# Reading an Acidic Helical Surface: Nanobody Mutations Against a DUF2383 Protein

The target is a DUF2383 domain-containing protein from *Methanosarcina*; the sequence shown may be a single domain of it. The binder is a nanobody, a single antibody domain that makes contact mainly through three loops, CDR1, CDR2 and CDR3. Both chains are numbered sequentially from their first residue.

Target sequence: MTEDMDRIALEGQIKNIQTLIELDEEDIKGYTEDLATQNITEGPHYDETMEIIREKKIHLGELYKKLEILKDETLSSKERILRSLRVC

Starting nanobody: QVQLQESGGGLVQAGGSLRLSCAASGTPYLFRSMGWYRQAPGKQREWVAGISRNGRTVYADFVKGRFTISRDNAKNTVFLQMNSLKPEDTAVYYCNRDGYSPTDADDPWGKGTQVTVSS

Computed backbone of the complex, before any changes:
Amino acid sequence: MTEDMDRIALEGQIKNIQTLIELDEEDIKGYTEDLATQNITEGPHYDETMEIIREKKIHLGELYKKLEILKDETLSSKERILRSLRVC
Amino acid sequence: QVQLQESGGGLVQAGGSLRLSCAASGTPYLFRSMGWYRQAPGKQREWVAGISRNGRTVYADFVKGRFTISRDNAKNTVFLQMNSLKPEDTAVYYCNRDGYSPTDADDPWGKGTQVTVSS
């Protein structure tokens, strides 16, 4: 019962992290394509967009670290969840 | 310049519902994925839900099933429908770009909208 609830929670967190990764990747691609198709290579629009891309790449790295922990088969479902919450 | 205006909060009994709104104005090319966050007194701001530009949704584990995020891209507005509210949902709720770092010195946060759930 409690172990089943931990496993269900783990599977839900994995799917949520995978979805968040996909969202960050889609946004990075979209921002990059917007700059390219409009030939924007400098100025406030460029600077603001590149800052967002940089921040999303940092967040994406955190998500991959969380996912690695959540998929670590040497840890229990509860331990995977608890350790993933400590990733910055 | 980007401005975010949250609304729709209030006082509600446990088990009740509220619908939050977030109007985003300013530089529209900067808005793709959007999210809701919340901050209870004495706690750090935490992510609640996210929605992509094309409507894909994702929820924090603690709120999944009770809240629904949605958006109206024509009005540049994001919503959070909150059902089956619990006292632990009491917080100030904020919207912003999803996946955006809350510690960025230049990030625009709105004033938020207070949600208070009584038992």

The site lies almost entirely on helices. It is rich in acids (E22, D24, E26, D27, D34, E55, E62), with the target's lysines K15 and K56 among them and apolar side chains such as L20, L23, I52 and I58 in between. A binder therefore has to answer negative charge without neglecting the greasy patches. Which of its residues do that work, and how exactly must each be shaped?

No binding was measured here: structures and outcomes alike were computed with a structure prediction model. Each variant was compared with the parent, meaning the best design so far.

## R32→S

R32 sits in CDR1. In the parent it packed against the target's D27, G30 and Y31, hydrogen-bonded to the backbone of G30 and formed a salt bridge with D34. The mutation put a short, neutral serine there.

After R32→S, the binder was predicted to hold on to the target far more loosely than the parent did, so the parent stayed. S32 made only slight contact with D27, Y31 and K56. The pose shifted, and the neighboring Y29 lost its contacts with H45 and E48. The likely reason is that serine has neither the charge nor the length to replace arginine beside D34.

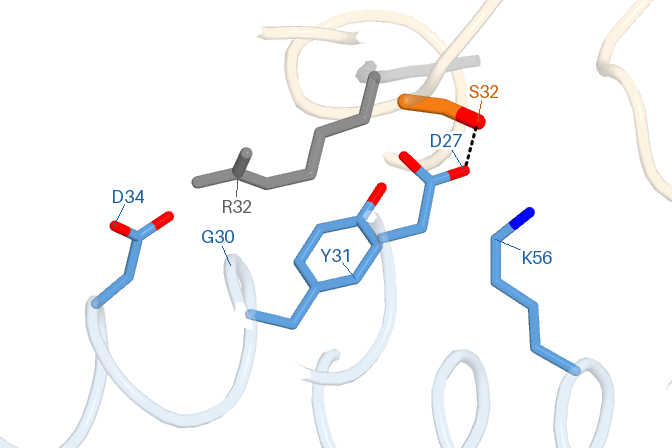
Close-up of R32→S, with the old side chain in gray, the new one in orange and the target's D27, G30, Y31, D34 and K56 in blue. Here and below, any dashes link polar atoms that lie close in one sampled model; some don't hold up in repeat predictions, and the text doesn't count them.

## R56→K

R56, in CDR2, packed on the target's E22 and L23 and formed a salt bridge with E22. Lysine keeps the positive charge but changes the shape of the group that carries it.

The prediction was that R56→K probably impairs binding, and the parent was kept. The new lysine retained the salt bridge with E22 but lost the packing. Elsewhere, the binder's Y100 gained contacts with D24, while W47 let go of L20 and L30 of I52. Charge alone was apparently not enough; arginine's broader head group may matter for the packing.

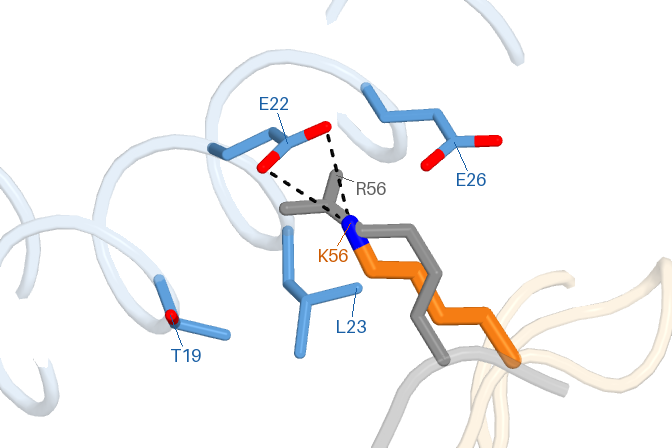
Close-up of R56→K, with the target's T19, E22, L23 and E26.

## V58→D

V58, also in CDR2, packed on the target's N16, T19 and L20. Aspartate is similar in size but carries a negative charge.

Engineered into the parent, the V58→D mutation was predicted to loosen binding to the target greatly, and it was not carried forward. The model reached no pose it could trust, so there are no new contacts to interpret. A plausible reason is that a charged group is poorly suited to a place where an apolar side chain had rested against L20.

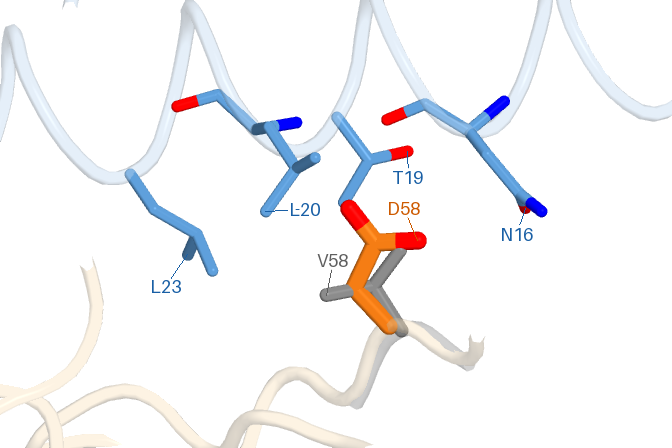
Close-up of V58→D, the variant laid onto the earlier design's pose, with the target's N16, T19, L20 and L23.

## S101→Y

S101, in CDR3, had no lasting contact with the target. Tyrosine adds a large aromatic ring and a hydroxyl group.

Carrying S101→Y, the modelled complex appeared about as stable as the parent, which remained in place. Y101 did find partners: it packed on L20, D24 and H59 and hydrogen-bonded to D24. But the pose shifted, and the binder's W47 lost its packing on L20 while L30 lost its contacts with Y31 and I52. The new contacts were probably offset by those given up.

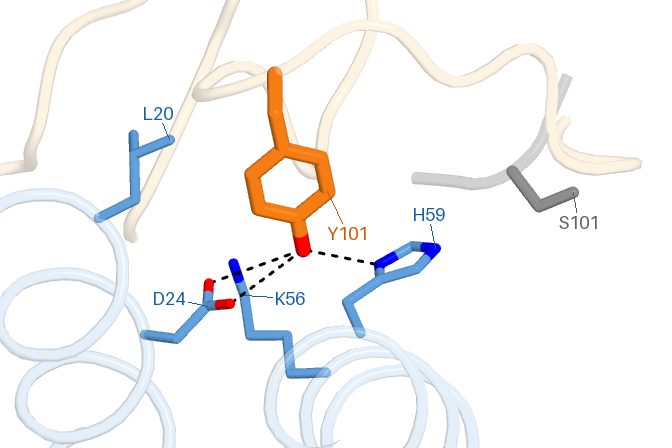
Close-up of S101→Y, the old binder laid onto the new pose, with the target's L20, D24, K56 and H59.

## S33→N

S33, in CDR1, hydrogen-bonded to the target's D27. Asparagine is also polar and neutral, but bulkier.

For the binder in complex with the target, the S33→N variant was predicted to be a strongly affinity-reducing change, and the parent stayed. No reliable pose emerged, so the fate of the D27 hydrogen bond is unknown. Since polarity was preserved, the extra size is the likelier culprit.

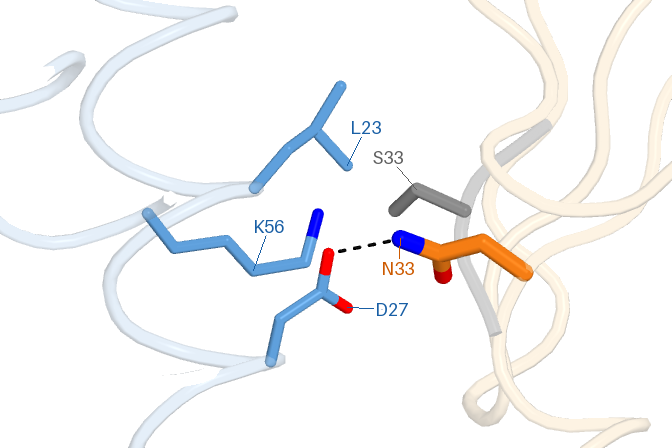
Close-up of S33→N, with the target's L23, D27 and K56.

## Y29→E

Y29, in CDR1, packed on the target's H45 and hydrogen-bonded to E48. The mutation exchanged its aromatic ring for a negatively charged side chain.

Binding to the target is what was examined for the Y29→E variant, and the predicted result was near parity with the parent, which was retained. E29 had only passing contact with Y31, D34 and H45. Meanwhile, the binder's R32 gained a backbone hydrogen bond to Y31, and V58 exchanged N16 for L23. The contacts of Y29 therefore seem to have contributed little that could not be spared.

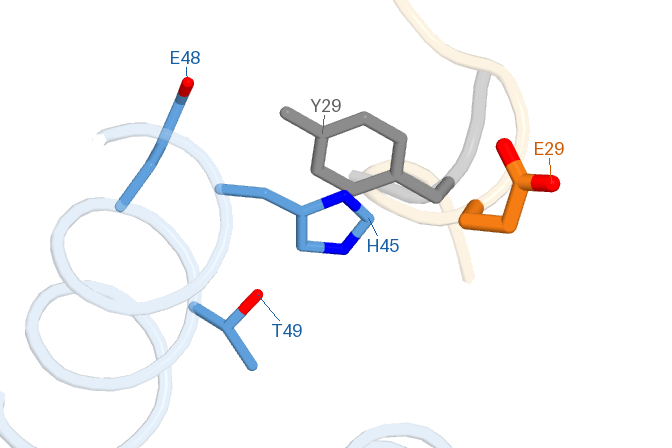
Close-up of Y29→E, with the target's H45, E48 and T49.

## R32→L

This mutation returned to R32, still packed on D27, G30 and Y31 and paired with D34 in the parent. Leucine offers apolar bulk without charge.

After R32→L, the binder was predicted to hold on to the target far more loosely than the parent did, and the parent was unchanged. No dependable pose was found. As with serine, the positive charge was gone, and leucine's greasy bulk evidently did not compensate beside the acids D27 and D34.

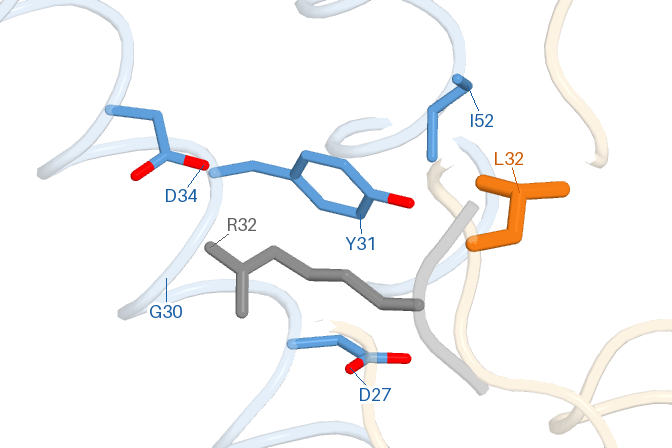
Close-up of R32→L, with the target's D27, G30, Y31, D34 and I52.

## P102→S

P102, in CDR3, had no steady contact with the target. Serine is smaller and polar.

The prediction was that P102→S probably improves binding, and this variant became the new parent. Yet S102 made no steady contact either, and the only listed change was a loss: the binder's Y100 no longer packed on E55. The contacts do not explain the gain.

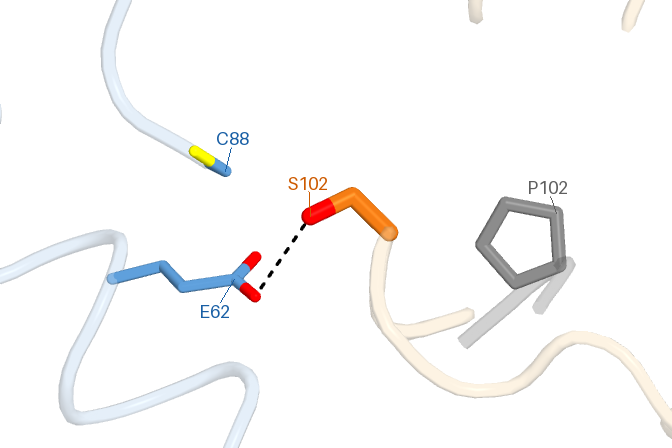
Close-up of P102→S, the old binder laid onto the new pose, with the target's E62 and C88.

## R32→S, with S102 in place

The serine mutation was repeated in the new parent, where R32 packed on G30 and Y31, hydrogen-bonded to the backbone of G30 and kept its salt bridge with D34.

Engineered into this parent, the R32→S mutation was again predicted to loosen binding to the target, and was not adopted. S32 made a backbone hydrogen bond to Y31 and a hydrogen bond to K56. The pose shifted, and the binder's R53 took up contacts with G30, while R97 lost its packing on I52. Hydrogen bonds from a small neutral residue probably did not repay the lost charge pairing.

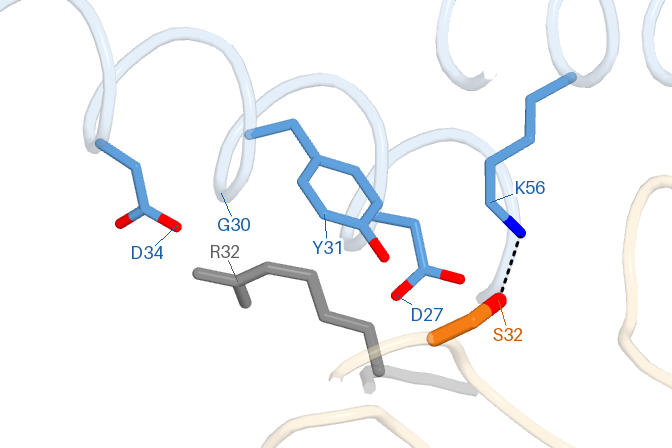
Close-up of R32→S in the newer parent, with the target's D27, G30, Y31, D34 and K56.

## T57→L

T57, in CDR2, had no steady contact with the target. Leucine is larger and apolar.

Carrying T57→L, the complex with the target appeared more stable than the parent in the prediction, so this variant became the new parent. L57 itself still touched nothing steadily. Instead the pose shifted: the binder's R32 left G30, Y31 and D34 and packed on I52, L30 packed on Y31, and F31 gained a backbone hydrogen bond to Y31. Any benefit must be indirect, and the contacts do not settle how it arose.

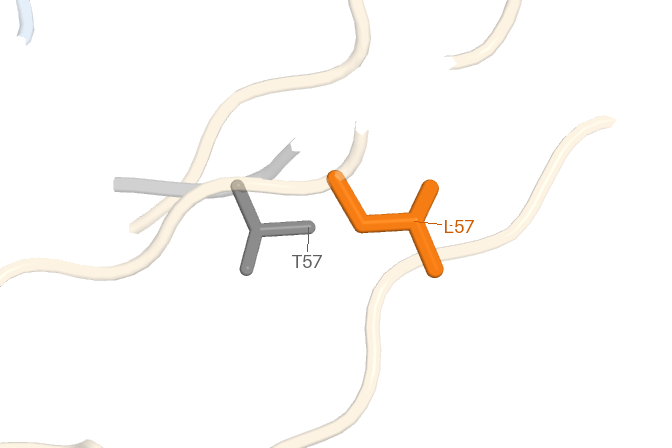
Close-up of T57→L, where no target residue is close enough to be drawn.

## R32→N

In this parent R32 packed on the target's I52 and formed a salt bridge with E55. Asparagine is shorter and neutral, though still polar.

For the binder in complex with the target, the R32→N variant was predicted to be an affinity-reducing change, and the parent stayed. N32 made a backbone hydrogen bond to Y31 and a hydrogen bond to K56, and the binder's L30 lost its packing on Y31 and I52. The acid partner had changed from D34 to E55, but a neutral residue still could not form the salt bridge, which is the probable cost.

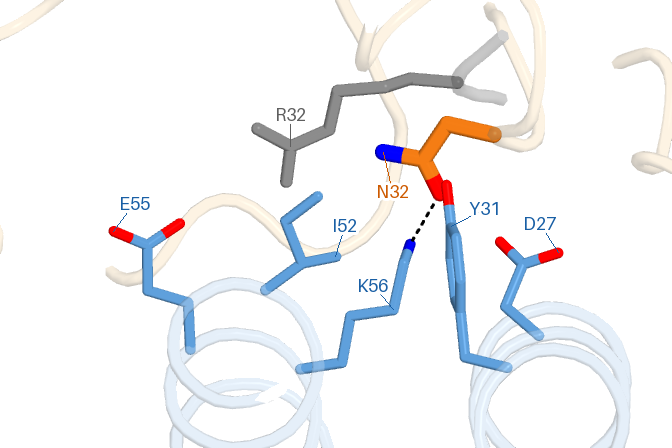
Close-up of R32→N, with the target's D27, Y31, I52, E55 and K56.

## T103→W

T103, in CDR3, packed on the target's C88. Tryptophan brings a much larger aromatic surface.

Binding to the target is what was examined for the T103→W variant, and the predicted result was approximate parity with the parent, which was kept. W103 packed on I58 instead of C88. One contact replaced another, which may be why the added bulk brought no clear gain.

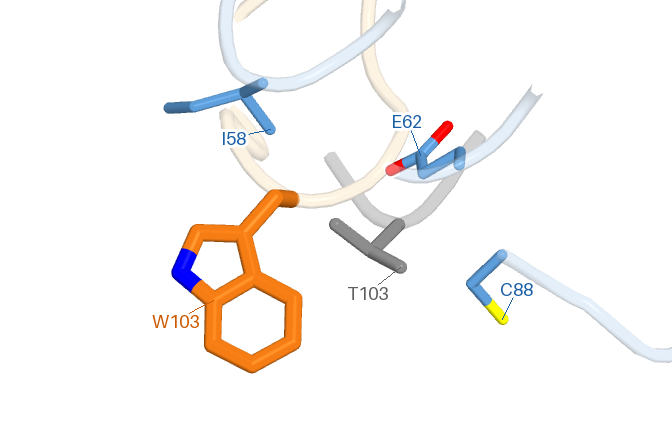
Close-up of T103→W, with the target's I58, E62 and C88.

## Y59→L

Y59, at the end of CDR2, made only glancing contact with the target's N16. Leucine removes both the ring and the hydroxyl group.

After Y59→L, the binder was predicted to hold on to the target more loosely than the parent did, so the parent remained. L59 had no steady contact at all. The loss of so slight a touch hardly accounts for the result, and its cause stays open.

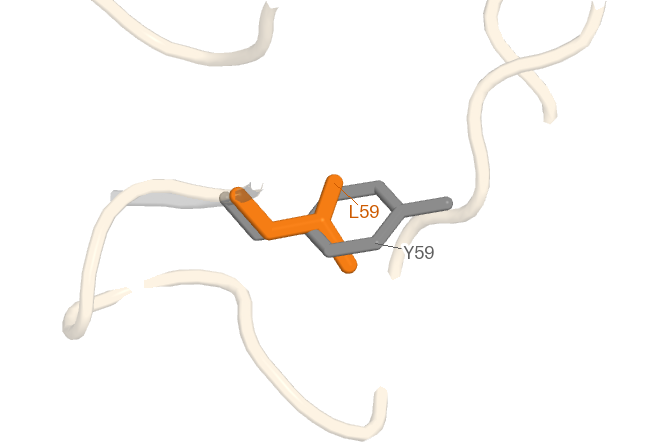
Close-up of Y59→L, where no target residue is close enough to be drawn.

## S102→E

S102, the serine introduced earlier in CDR3, lightly touched the target's E62, V87 and C88. Glutamate is longer and negatively charged.

The prediction was that S102→E probably makes little or no difference to binding, and the parent was retained. E102 kept only a light touch on E62. Two like charges have little to offer each other, which fits the absence of a gain.

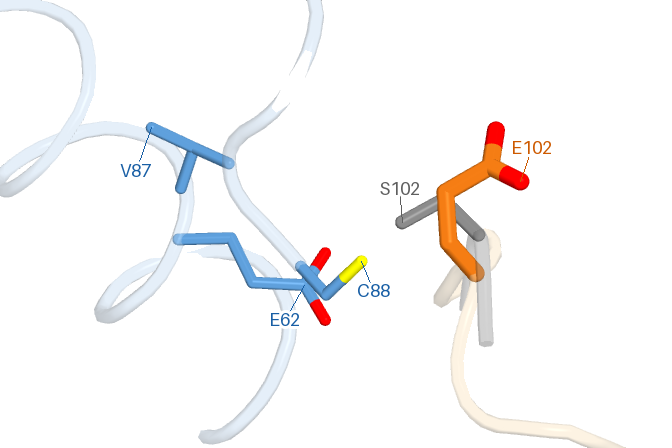
Close-up of S102→E, with the target's E62, V87 and C88.

## D98→E

D98, in CDR3, formed a salt bridge and a backbone hydrogen bond with the target's K56, although it also lay near the like-charged D24 and D27. Glutamate keeps the charge and is slightly longer.

Engineered into the parent, the D98→E mutation was predicted to tighten binding to the target, and this variant became the new parent. E98 kept both links to K56 and additionally packed on L20 and L23. The binder's W47 gained packing on T19, while L30 lost Y31 and I52. The longer hydrocarbon portion of glutamate probably helps it reach the leucines without giving up the lysine.

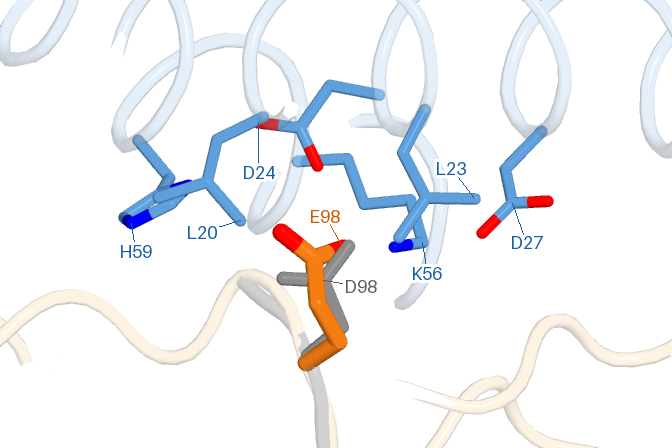
Close-up of D98→E, with the target's L20, L23, D24, D27, K56 and H59.

## G99→P

G99, next to E98 in CDR3, lightly touched the target's D24, E55, K56 and H59. Proline is bulkier and more rigid.

Carrying G99→P, the complex with the target appeared less stable than the parent in the prediction, and the mutation was not carried forward. P99 packed on H59, and the binder's D61 gained a salt bridge with K15. However, R97 lost its salt bridge with E55, a loss that may outweigh those gains.

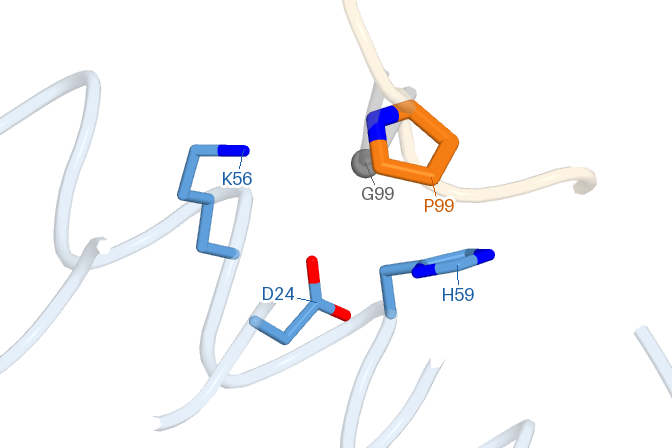
Close-up of G99→P, with the target's D24, K56 and H59.

## The best design

The best design was the D98→E variant, which also carries P102→S and T57→L. It was predicted to bind far better than the starting nanobody, with a confidently modelled interface.

Final nanobody: QVQLQESGGGLVQAGGSLRLSCAASGTPYLFRSMGWYRQAPGKQREWVAGISRNGRLVYADFVKGRFTISRDNAKNTVFLQMNSLKPEDTAVYYCNREGYSSTDADDPWGKGTQVTVSS

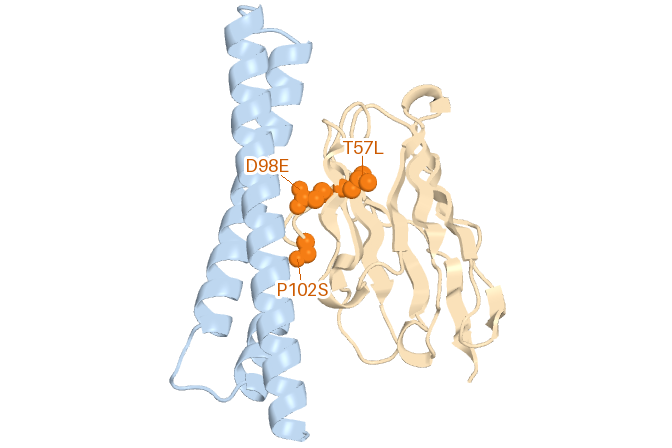
The whole final complex, with the target in pale blue, the binder in pale orange and the side chains that differ from the start as orange spheres.

## What this target wants from a binder

The predictions favor positive charge placed against the acids. Position 32 is the best-tested case: arginine outranked serine in two parents, and also leucine and asparagine, even as its acid partner changed. In the final model R32 pairs with E55, R53 with D34, R56 with E22 and E26, and R97 with E55. At position 56 lysine ranked below arginine, so the shape of the charged group seems to count as well.

One negative charge also has a place. At position 98 an acid can pair with the target's K56, and glutamate, which also packs on L20 and L23, was favored over aspartate. Position 58 calls for an apolar side chain, with W47 packing nearby on N16, T19 and L20; aspartate at 58 was strongly disfavored. Position 33 favors small serine, near D27, over asparagine.

The predictions also favor keeping G99 and Y59, though each was tested only once and the reason at 59 is unclear. Positions 29, 101 and 103 tolerated large changes with little effect, so new contacts there did not guarantee a gain. Serine at 102 and leucine at 57 were favored without steady contacts of their own in the trials that introduced them, and are better treated as observations than as rules.

What to avoid, then, is neutralizing R32, placing an acid at 58, enlarging S33 or stiffening the loop at 99.